# Substitutions in a minibinder against a death-on-curing family protein

The target is a death-on-curing family protein from Methanomicrobiaceae, possibly a single domain of it: MVDLTVKMIIEVQIHIIMASKHQEDERTEGLVRDYGTLDYLVDEMNYINDSCTKAALMLHGIASRHPFYQGNKRTALAIAEIILMLEGGWYIAAEDEAIDLYVREVACYQHDLNEVKCWLQKNCQKM

The starting design is a minibinder of 76 residues: QKEDIEEKYKEKIKGLRRLFNRVFGNSDEEFKEEAKKKFKEFEDNENSDKGIDFSQKLIAELMDLFMEEALKLFDQ

In silico complex, binder last:
């Protein structure tokens, strides 16, 4: 397993923001609003053995707690996908539009952690 | 056998393409063209006895492409 760190989460956000053409993303690469959330999520992941649960933790935690000024939804999804793919050999087998809608609902507090875990279990397939 | 393998590949390639585009900014067309090139290479070397190995080899090469770019991210 790749050891996920706060630095690695921030690096992923930086790349997402630098690739973005959205005006609201300008100059927000690497800007962390709440380091405590990132520290908490990484620490909690160390007590989880299941890749789907780890991915759910990161997706839910980053999307709903908003540790960044921009890119929280995109970063949350990317980190979850990295964990699923590299650690578990899973990918999210749903349409892009359905994934984007679901992540937006998570960011708007419409799903708790257990619901996100169940959604990933339902929608992920082995590579 | 080849058609079944292509359907399984379509879903797996979609996941890889999504992650790659999200992190590295590649367009769907760029990844699609790269996947087509890898798939055609496998077709030119197709053997019916290698159907499952053919799928696994294509996935491995696409994963290597992704891992090379991802490692640049983590080696900063």
């Amino acid at each position: 397993m790749v050891d996920l760190t706060v630095k690695m989460i921030i690096e992923v956000q930086i790349h997402i923001i630098m690739a973005s053409k959205h005006q609201e993303d300008e100059r927000t690469e690497g800007l962390v609003r709440d380091y405590g959330t990132l520290d908490y999520l990484v620490d909690e992941m160390n007590y989880i053995n299941d890749s789907c649960t780890k991915a759910a933790l990161m997706l839910h935690g980053i999307a709903s707690r908003h540790p960044f000024y921009q890119g929280n939804k995109r970063t949350a999804l990317a980190i979850a996908e990295i964990i699923l793919m590299l650690e578990g050999g899973w990918y999210i087998a749903a349409e892009d539009e359905a994934i984007d809608l679901y992540v937006r609902e998570v960011a708007c507090y419409q799903h708790d952690l257990n619901e996100v875990k169940c959604w990933l279990q339902k929608n992920c397939q082995k590579m | 056998q080849k058609e079944d393998i292509e359907e399984k590949y379509k879903e797996k390639i979609k996941g890889l393409r999504r992650l790659f585009n999200r992190v590295f900014g590649n367009s769907d067309e760029e990844f699609k063209e790269e996947a087509k090139k890898k798939f055609k290479e496998f077709e030119d070397n197709e053997n019916s006895d290698k159907g499952i190995d053919f799928s696994q080899k294509l996935i491995a090469e696409l994963m290597d492409l992704f891992m090379e770019e991802a490692l640049k991210l983590f080696d900063q």

The site on the target spans a helical stretch from K7 to A19, another from L77 to L86, and nearby strand and loop residues, including Y91 and the C-terminal M127. Every structure and change in binding described here comes from computation, with nothing measured. Each trial makes substitutions in the binder and compares the result with the parent, the best design so far.

## Trial 1: L19M and R22Y

L19M and R22Y, both in helix 1, leave predicted affinity about level. One makes a hydrophobic side chain more flexible, and the other trades a positive charge for an aromatic ring. Neither the starting design nor this variant can be placed reliably on the target, so there are no contacts to interpret. The parent stays.

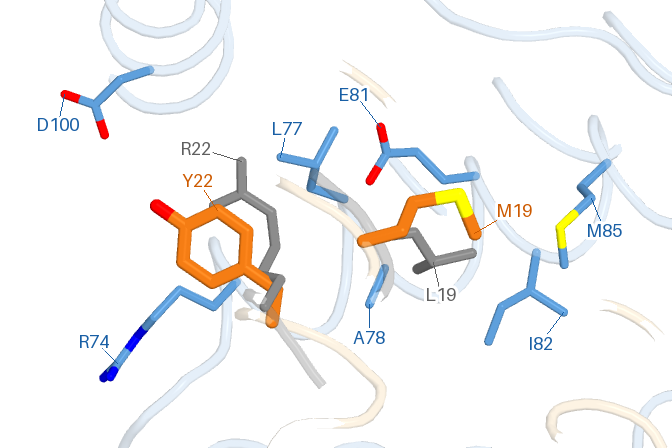
L19M and R22Y near target L77, E81 and M85, with old side chains gray, new ones orange and target residues blue. Each close-up shows one of several predicted models, with close polar atoms joined by dashes; some don't hold up in repeat predictions, and the text doesn't count them.

## Trial 2: R22F

R22F alone is predicted to be neutral. Phenylalanine lacks tyrosine's hydroxyl, but the binding mode is still uncertain with this less polar ring. The starting design remains the parent.

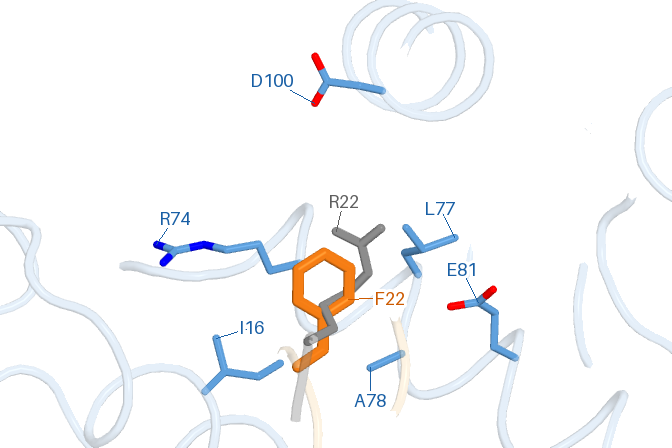
R22F with target I16, L77, A78 and E81.

## Trial 3: A60N and L71W

With A60N and L71W in helix 3, predicted affinity increases, and a defined binding mode emerges. Binder W71 rests against target L86, while binder N60 makes no lasting contact. The broad indole ring is the likelier contributor, although this pair cannot separate the effects. Both substitutions carry forward.

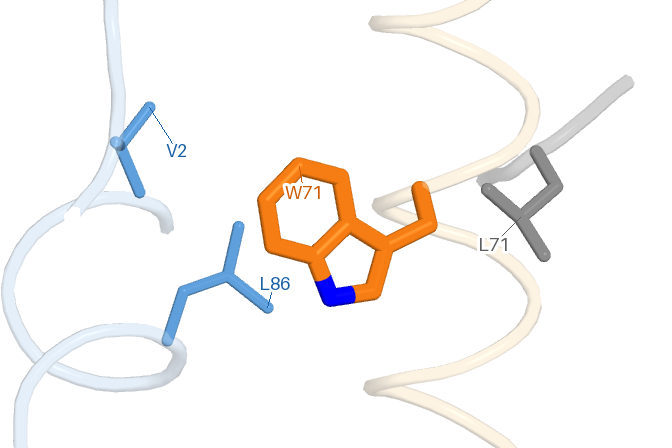
L71W with target V2 and L86.

## Trial 4: L16F and L19A

L16F and L19A together bring a large predicted loss. In the parent, binder L16 meets target M127, and binder L19 lies against target E81 and M85. Enlarging one helix 1 leucine while trimming the other leaves no reliable binding mode. Crowding, a cavity or both could be responsible, and the pair is dropped.

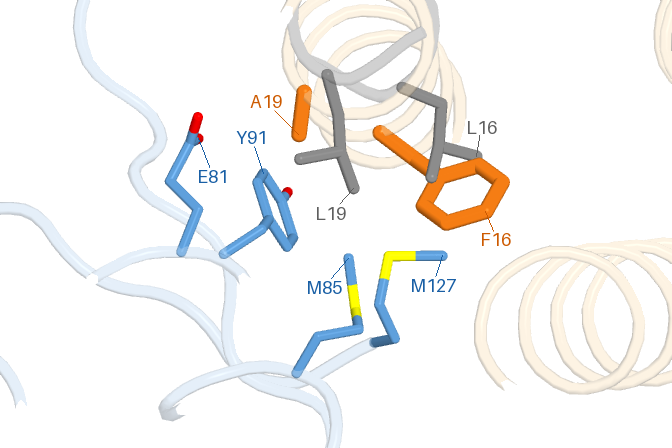
L16F and L19A with target E81, M85, Y91 and M127.

## Trial 5: G15A

G15A, in helix 1, is expected to enhance affinity. Glycine only grazes target Y91, whereas alanine's methyl group sits against it. Binder E11 also gains a hydrogen bond to Y91 and loses an unfavorable approach to target E95, though binder R18 gives up a hydrogen bond to the target backbone. Alanine probably both fills a small gap and steadies the helix. This becomes the parent.

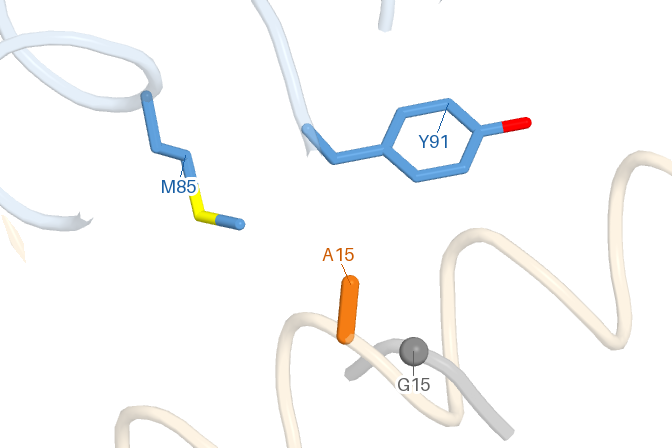
G15A with target M85 and Y91.

## Trial 6: L73I

L73I, in helix 3, yields a predicted gain. Leucine contacts target H15, and isoleucine extends that contact to target E11 and V12. The backbone of binder S27 also forms a hydrogen bond with H15. Since the two side chains are isomers, shape is the likely explanation: branching nearer the backbone seems to fit this helical surface. I73 is kept.

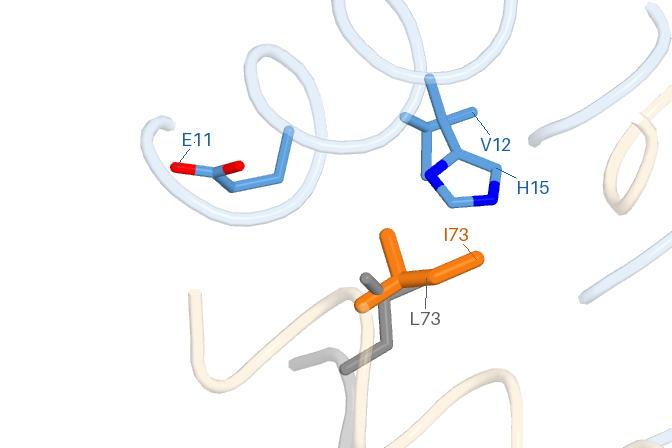
L73I with target E11, V12 and H15.

## Trial 7: L16Y and F74W

Combining L16Y in helix 1 with F74W in helix 3 is predicted to be highly damaging. Binder Y16 retains leucine's contacts with target M85 and M127. Binder W74 keeps target M8 but exchanges L4 for V2 and I82. Meanwhile, binder K12 loses its hydrogen bond to the target's M127 backbone. The larger rings may displace their neighbors, and the parent stands.

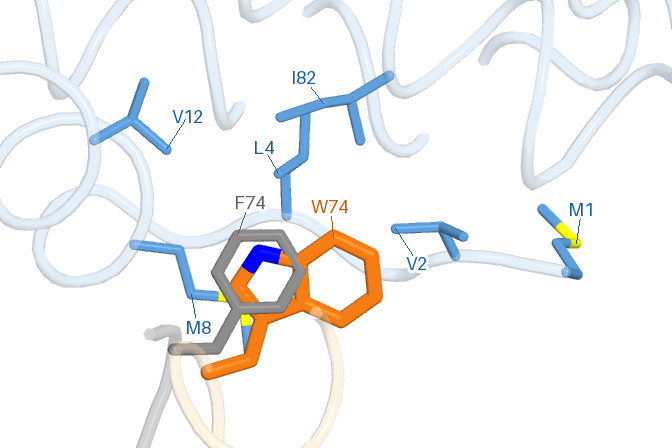
F74W with target V2, L4, M8 and I82.

## Trial 8: F24V and I73M

Predicted affinity decreases sharply with F24V, in the loop after helix 1, and I73M. The binder's slight contact with target H15 from position 24 disappears. Binder M73 still reaches H15 but leaves target E11 and V12, consistent with a need for isoleucine's shape, though F24V may share the blame. Neither is retained.

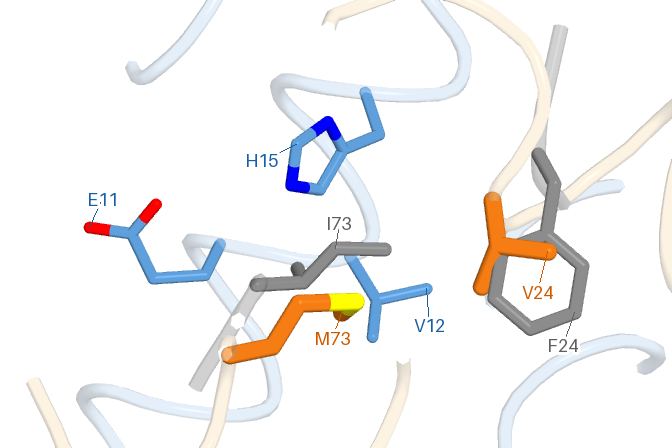
F24V and I73M with target E11, V12 and H15.

## Trial 9: W71F

W71F is expected to reduce affinity. In the current parent, binder W71 contacts target V2, while the smaller phenylalanine has no steady partner. Binder F74 also loses target L4. This single substitution suggests that tryptophan's reach matters beyond aromatic character alone, so W71 stays.

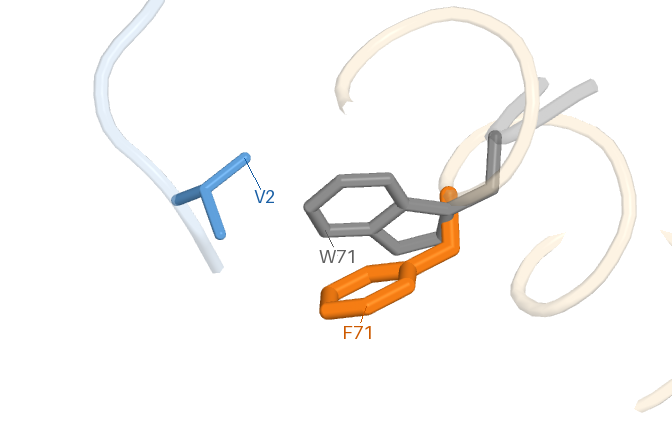
W71F with target V2.

## Trial 10: L16P

L16P causes a large predicted loss. Binder L16 lies against target M85 and M127, but the proline variant has no dependable placement. Proline lacks the amide hydrogen needed for helical hydrogen bonding, so it probably distorts helix 1 as well as removing leucine's contacts. It is discarded.

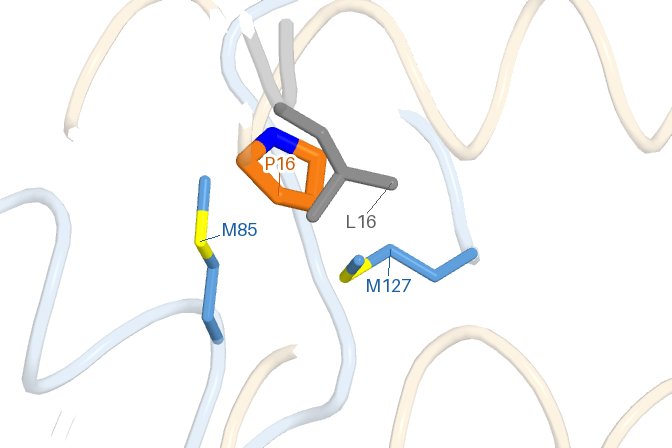
L16P with target M85 and M127.

## Trial 11: M63V and F74K

M63V and F74K, both in helix 3, are predicted to be damaging. Binder M63 contacts target M85 and M127, whereas the shorter valine only brushes L86 and M127. Binder K74 forms a salt bridge with target D3 in place of phenylalanine's contacts with L4 and M8. An exposed ion pair apparently cannot repay the lost hydrophobic contact at both positions. The parent is unchanged.

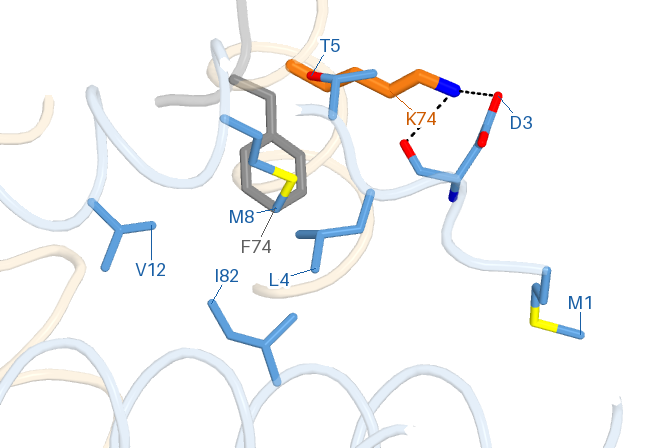
F74K with target D3, L4 and M8.

## Trial 12: R22Y and M63G

Pairing R22Y with M63G is expected to reduce affinity greatly. Binder R22 contacts target L77 and forms a salt bridge with D100, while tyrosine instead meets target I16 and A78. Binder G63 loses target M127 and scarcely reaches M85. Glycine may leave a cavity and loosen helix 3, but its share of the effect is unknown. Both are dropped.

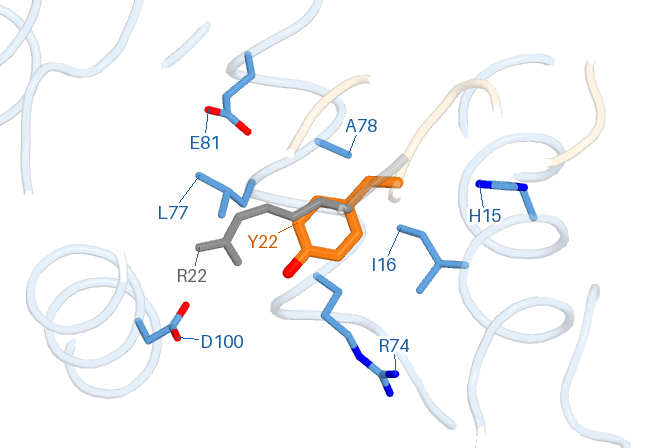
R22Y with target I16, L77, A78 and D100.

## Trial 13: I73N

With I73N, predicted affinity decreases steeply. Asparagine loses target V12 and H15 and keeps only a faint contact with target E11. The hydrogen bond from the binder's S27 backbone goes too. A polar amide seems a poor replacement for a branched hydrocarbon here, and I73 remains.

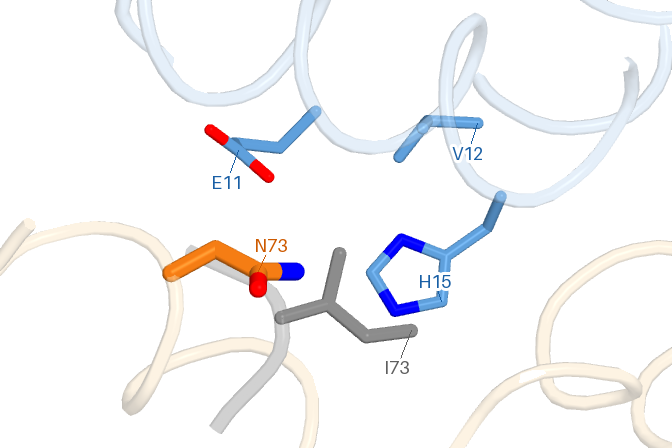
I73N with target E11, V12 and H15.

## Trial 14: R22N and M63F

R22N and M63F together are predicted to be advantageous. Binder N22 gives up the salt bridge with target D100 and only skims I16 and L77. Binder F63 keeps target M85 and M127 and adds G89, while binder I59, M67 and W71 gain hydrophobic contacts. The ring may seat helix 3 more snugly, although neither substitution is tested alone. The pair enters the parent.

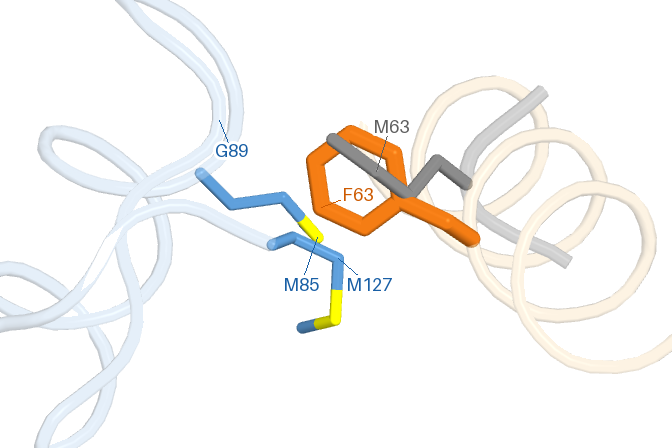
M63F with target M85, G89 and M127.

## Trial 15: E11S

E11S, in helix 1, is predicted to be tolerated, with little change either way. Binder E11 hydrogen bonds to target Y91 and lies against Y91 and A93, both of which serine hardly reaches. The contacts do not explain why this costs so little. With no clear gain, glutamate stays.

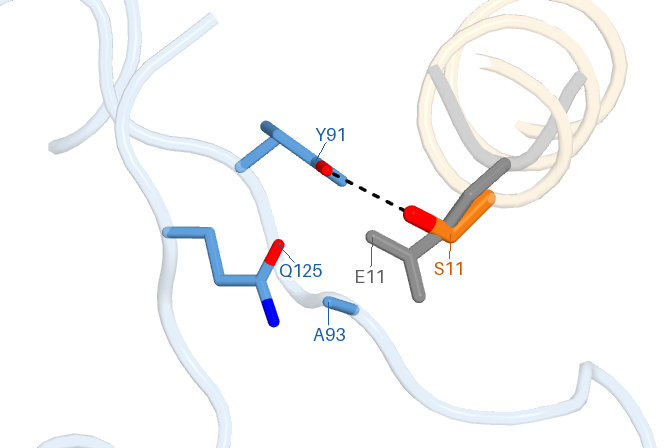
E11S with target Y91, A93 and Q125.

## Trial 16: A15S and N22R

A15S with N22R produces a predicted loss. Binder S15 still meets target Y91, and the restored R22 contacts target L77 and forms a salt bridge with E81. Binder E11, however, loses Y91 and A93. Similar contacts were expendable in trial 15, so the cost may lie in placing a hydroxyl against the ring or in arginine's return. The parent is retained.

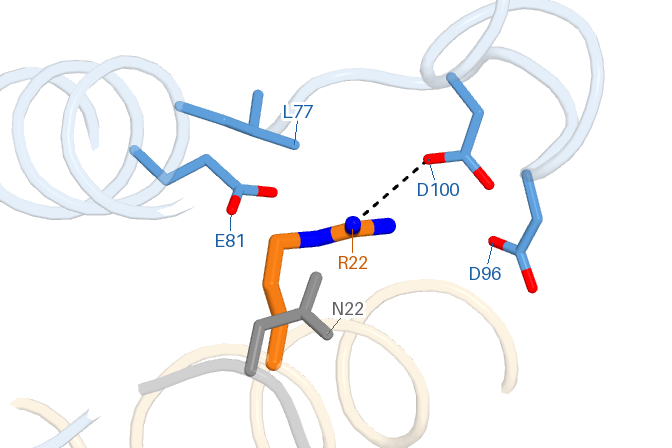
N22R with target L77, E81, D96 and D100.

## Trial 17: E6I

E6I, early in helix 1, is expected to reduce affinity. Neither side chain makes a persistent contact with the target, so the interface offers no explanation. An effect on the binder's own helix is possible. E6 stays.

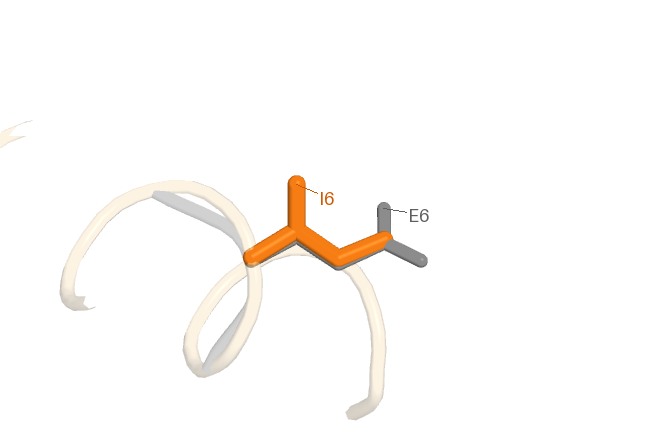
E6I, with no target residue close enough to be drawn.

## Trial 18: G25W

G25W, in the loop after helix 1, is predicted to be severely damaging. Binder G25 lightly touches target A19, whereas tryptophan lies against target E11, V12 and H15, the patch that I73 occupies in the parent. Binder E11 loses target Y91, and binder R18 loses target I99. The bulky ring appears to force a different binding mode and is rejected.

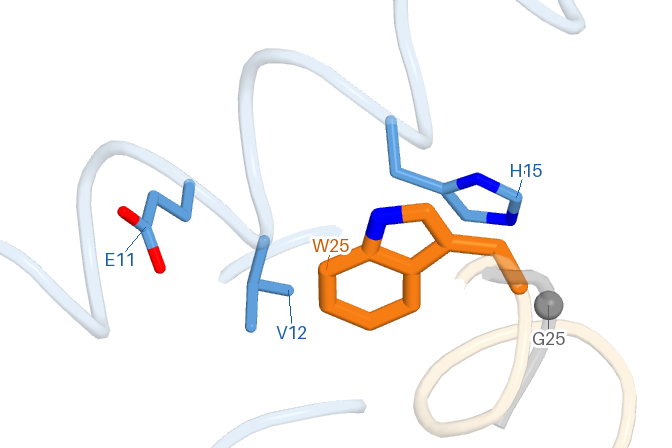
G25W with target E11, V12 and H15, the old binder laid onto the new pose.

## The resulting design

The best design comes from trial 14 and carries G15A, R22N, A60N, M63F, L71W and L73I: QKEDIEEKYKEKIKALRRLFNNVFGNSDEEFKEEAKKKFKEFEDNENSDKGIDFSQKLINELFDLFMEEAWKIFDQ

Its predicted affinity is far higher than that of the starting design, and its interface is modelled with confidence.

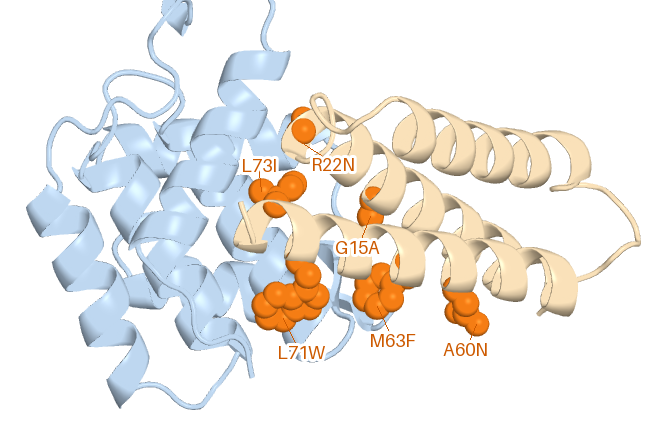
The final complex, with the target pale blue, the binder pale orange and side chains that differ from the start as orange spheres.

## What this target wants from a binder

The predictions favor a well-fitted hydrophobic face on helix 3. Single substitutions support isoleucine at binder position 73, against target E11, V12 and H15, and tryptophan at 71, against target V2 and L86. Paired substitutions suggest phenylalanine at 63, beside target M85, G89 and M127, and at 74, against target L4, M8, V12 and I82.

On helix 1, the predictions favor alanine at 15 against target Y91, and keeping the leucines at 16 and 19. Polar contacts accompany this core: binder K14 pairs with target E95, and binder R18 with target E81 and D96, though neither was varied. The side-chain hydrogen bond from binder E11 and the salt bridge from binder R22 appear dispensable.

The changes to avoid, by these predictions, are proline at 16, asparagine at 73, a smaller ring at 71, tryptophan at loop position 25 and isoleucine at 6. Aromatic rings at 16, small residues at 63, and lysine or tryptophan at 74 also look unfavorable, but were tested only in pairs. Across this site, a new contact is expected to help mainly when the rest of the binder stays well seated.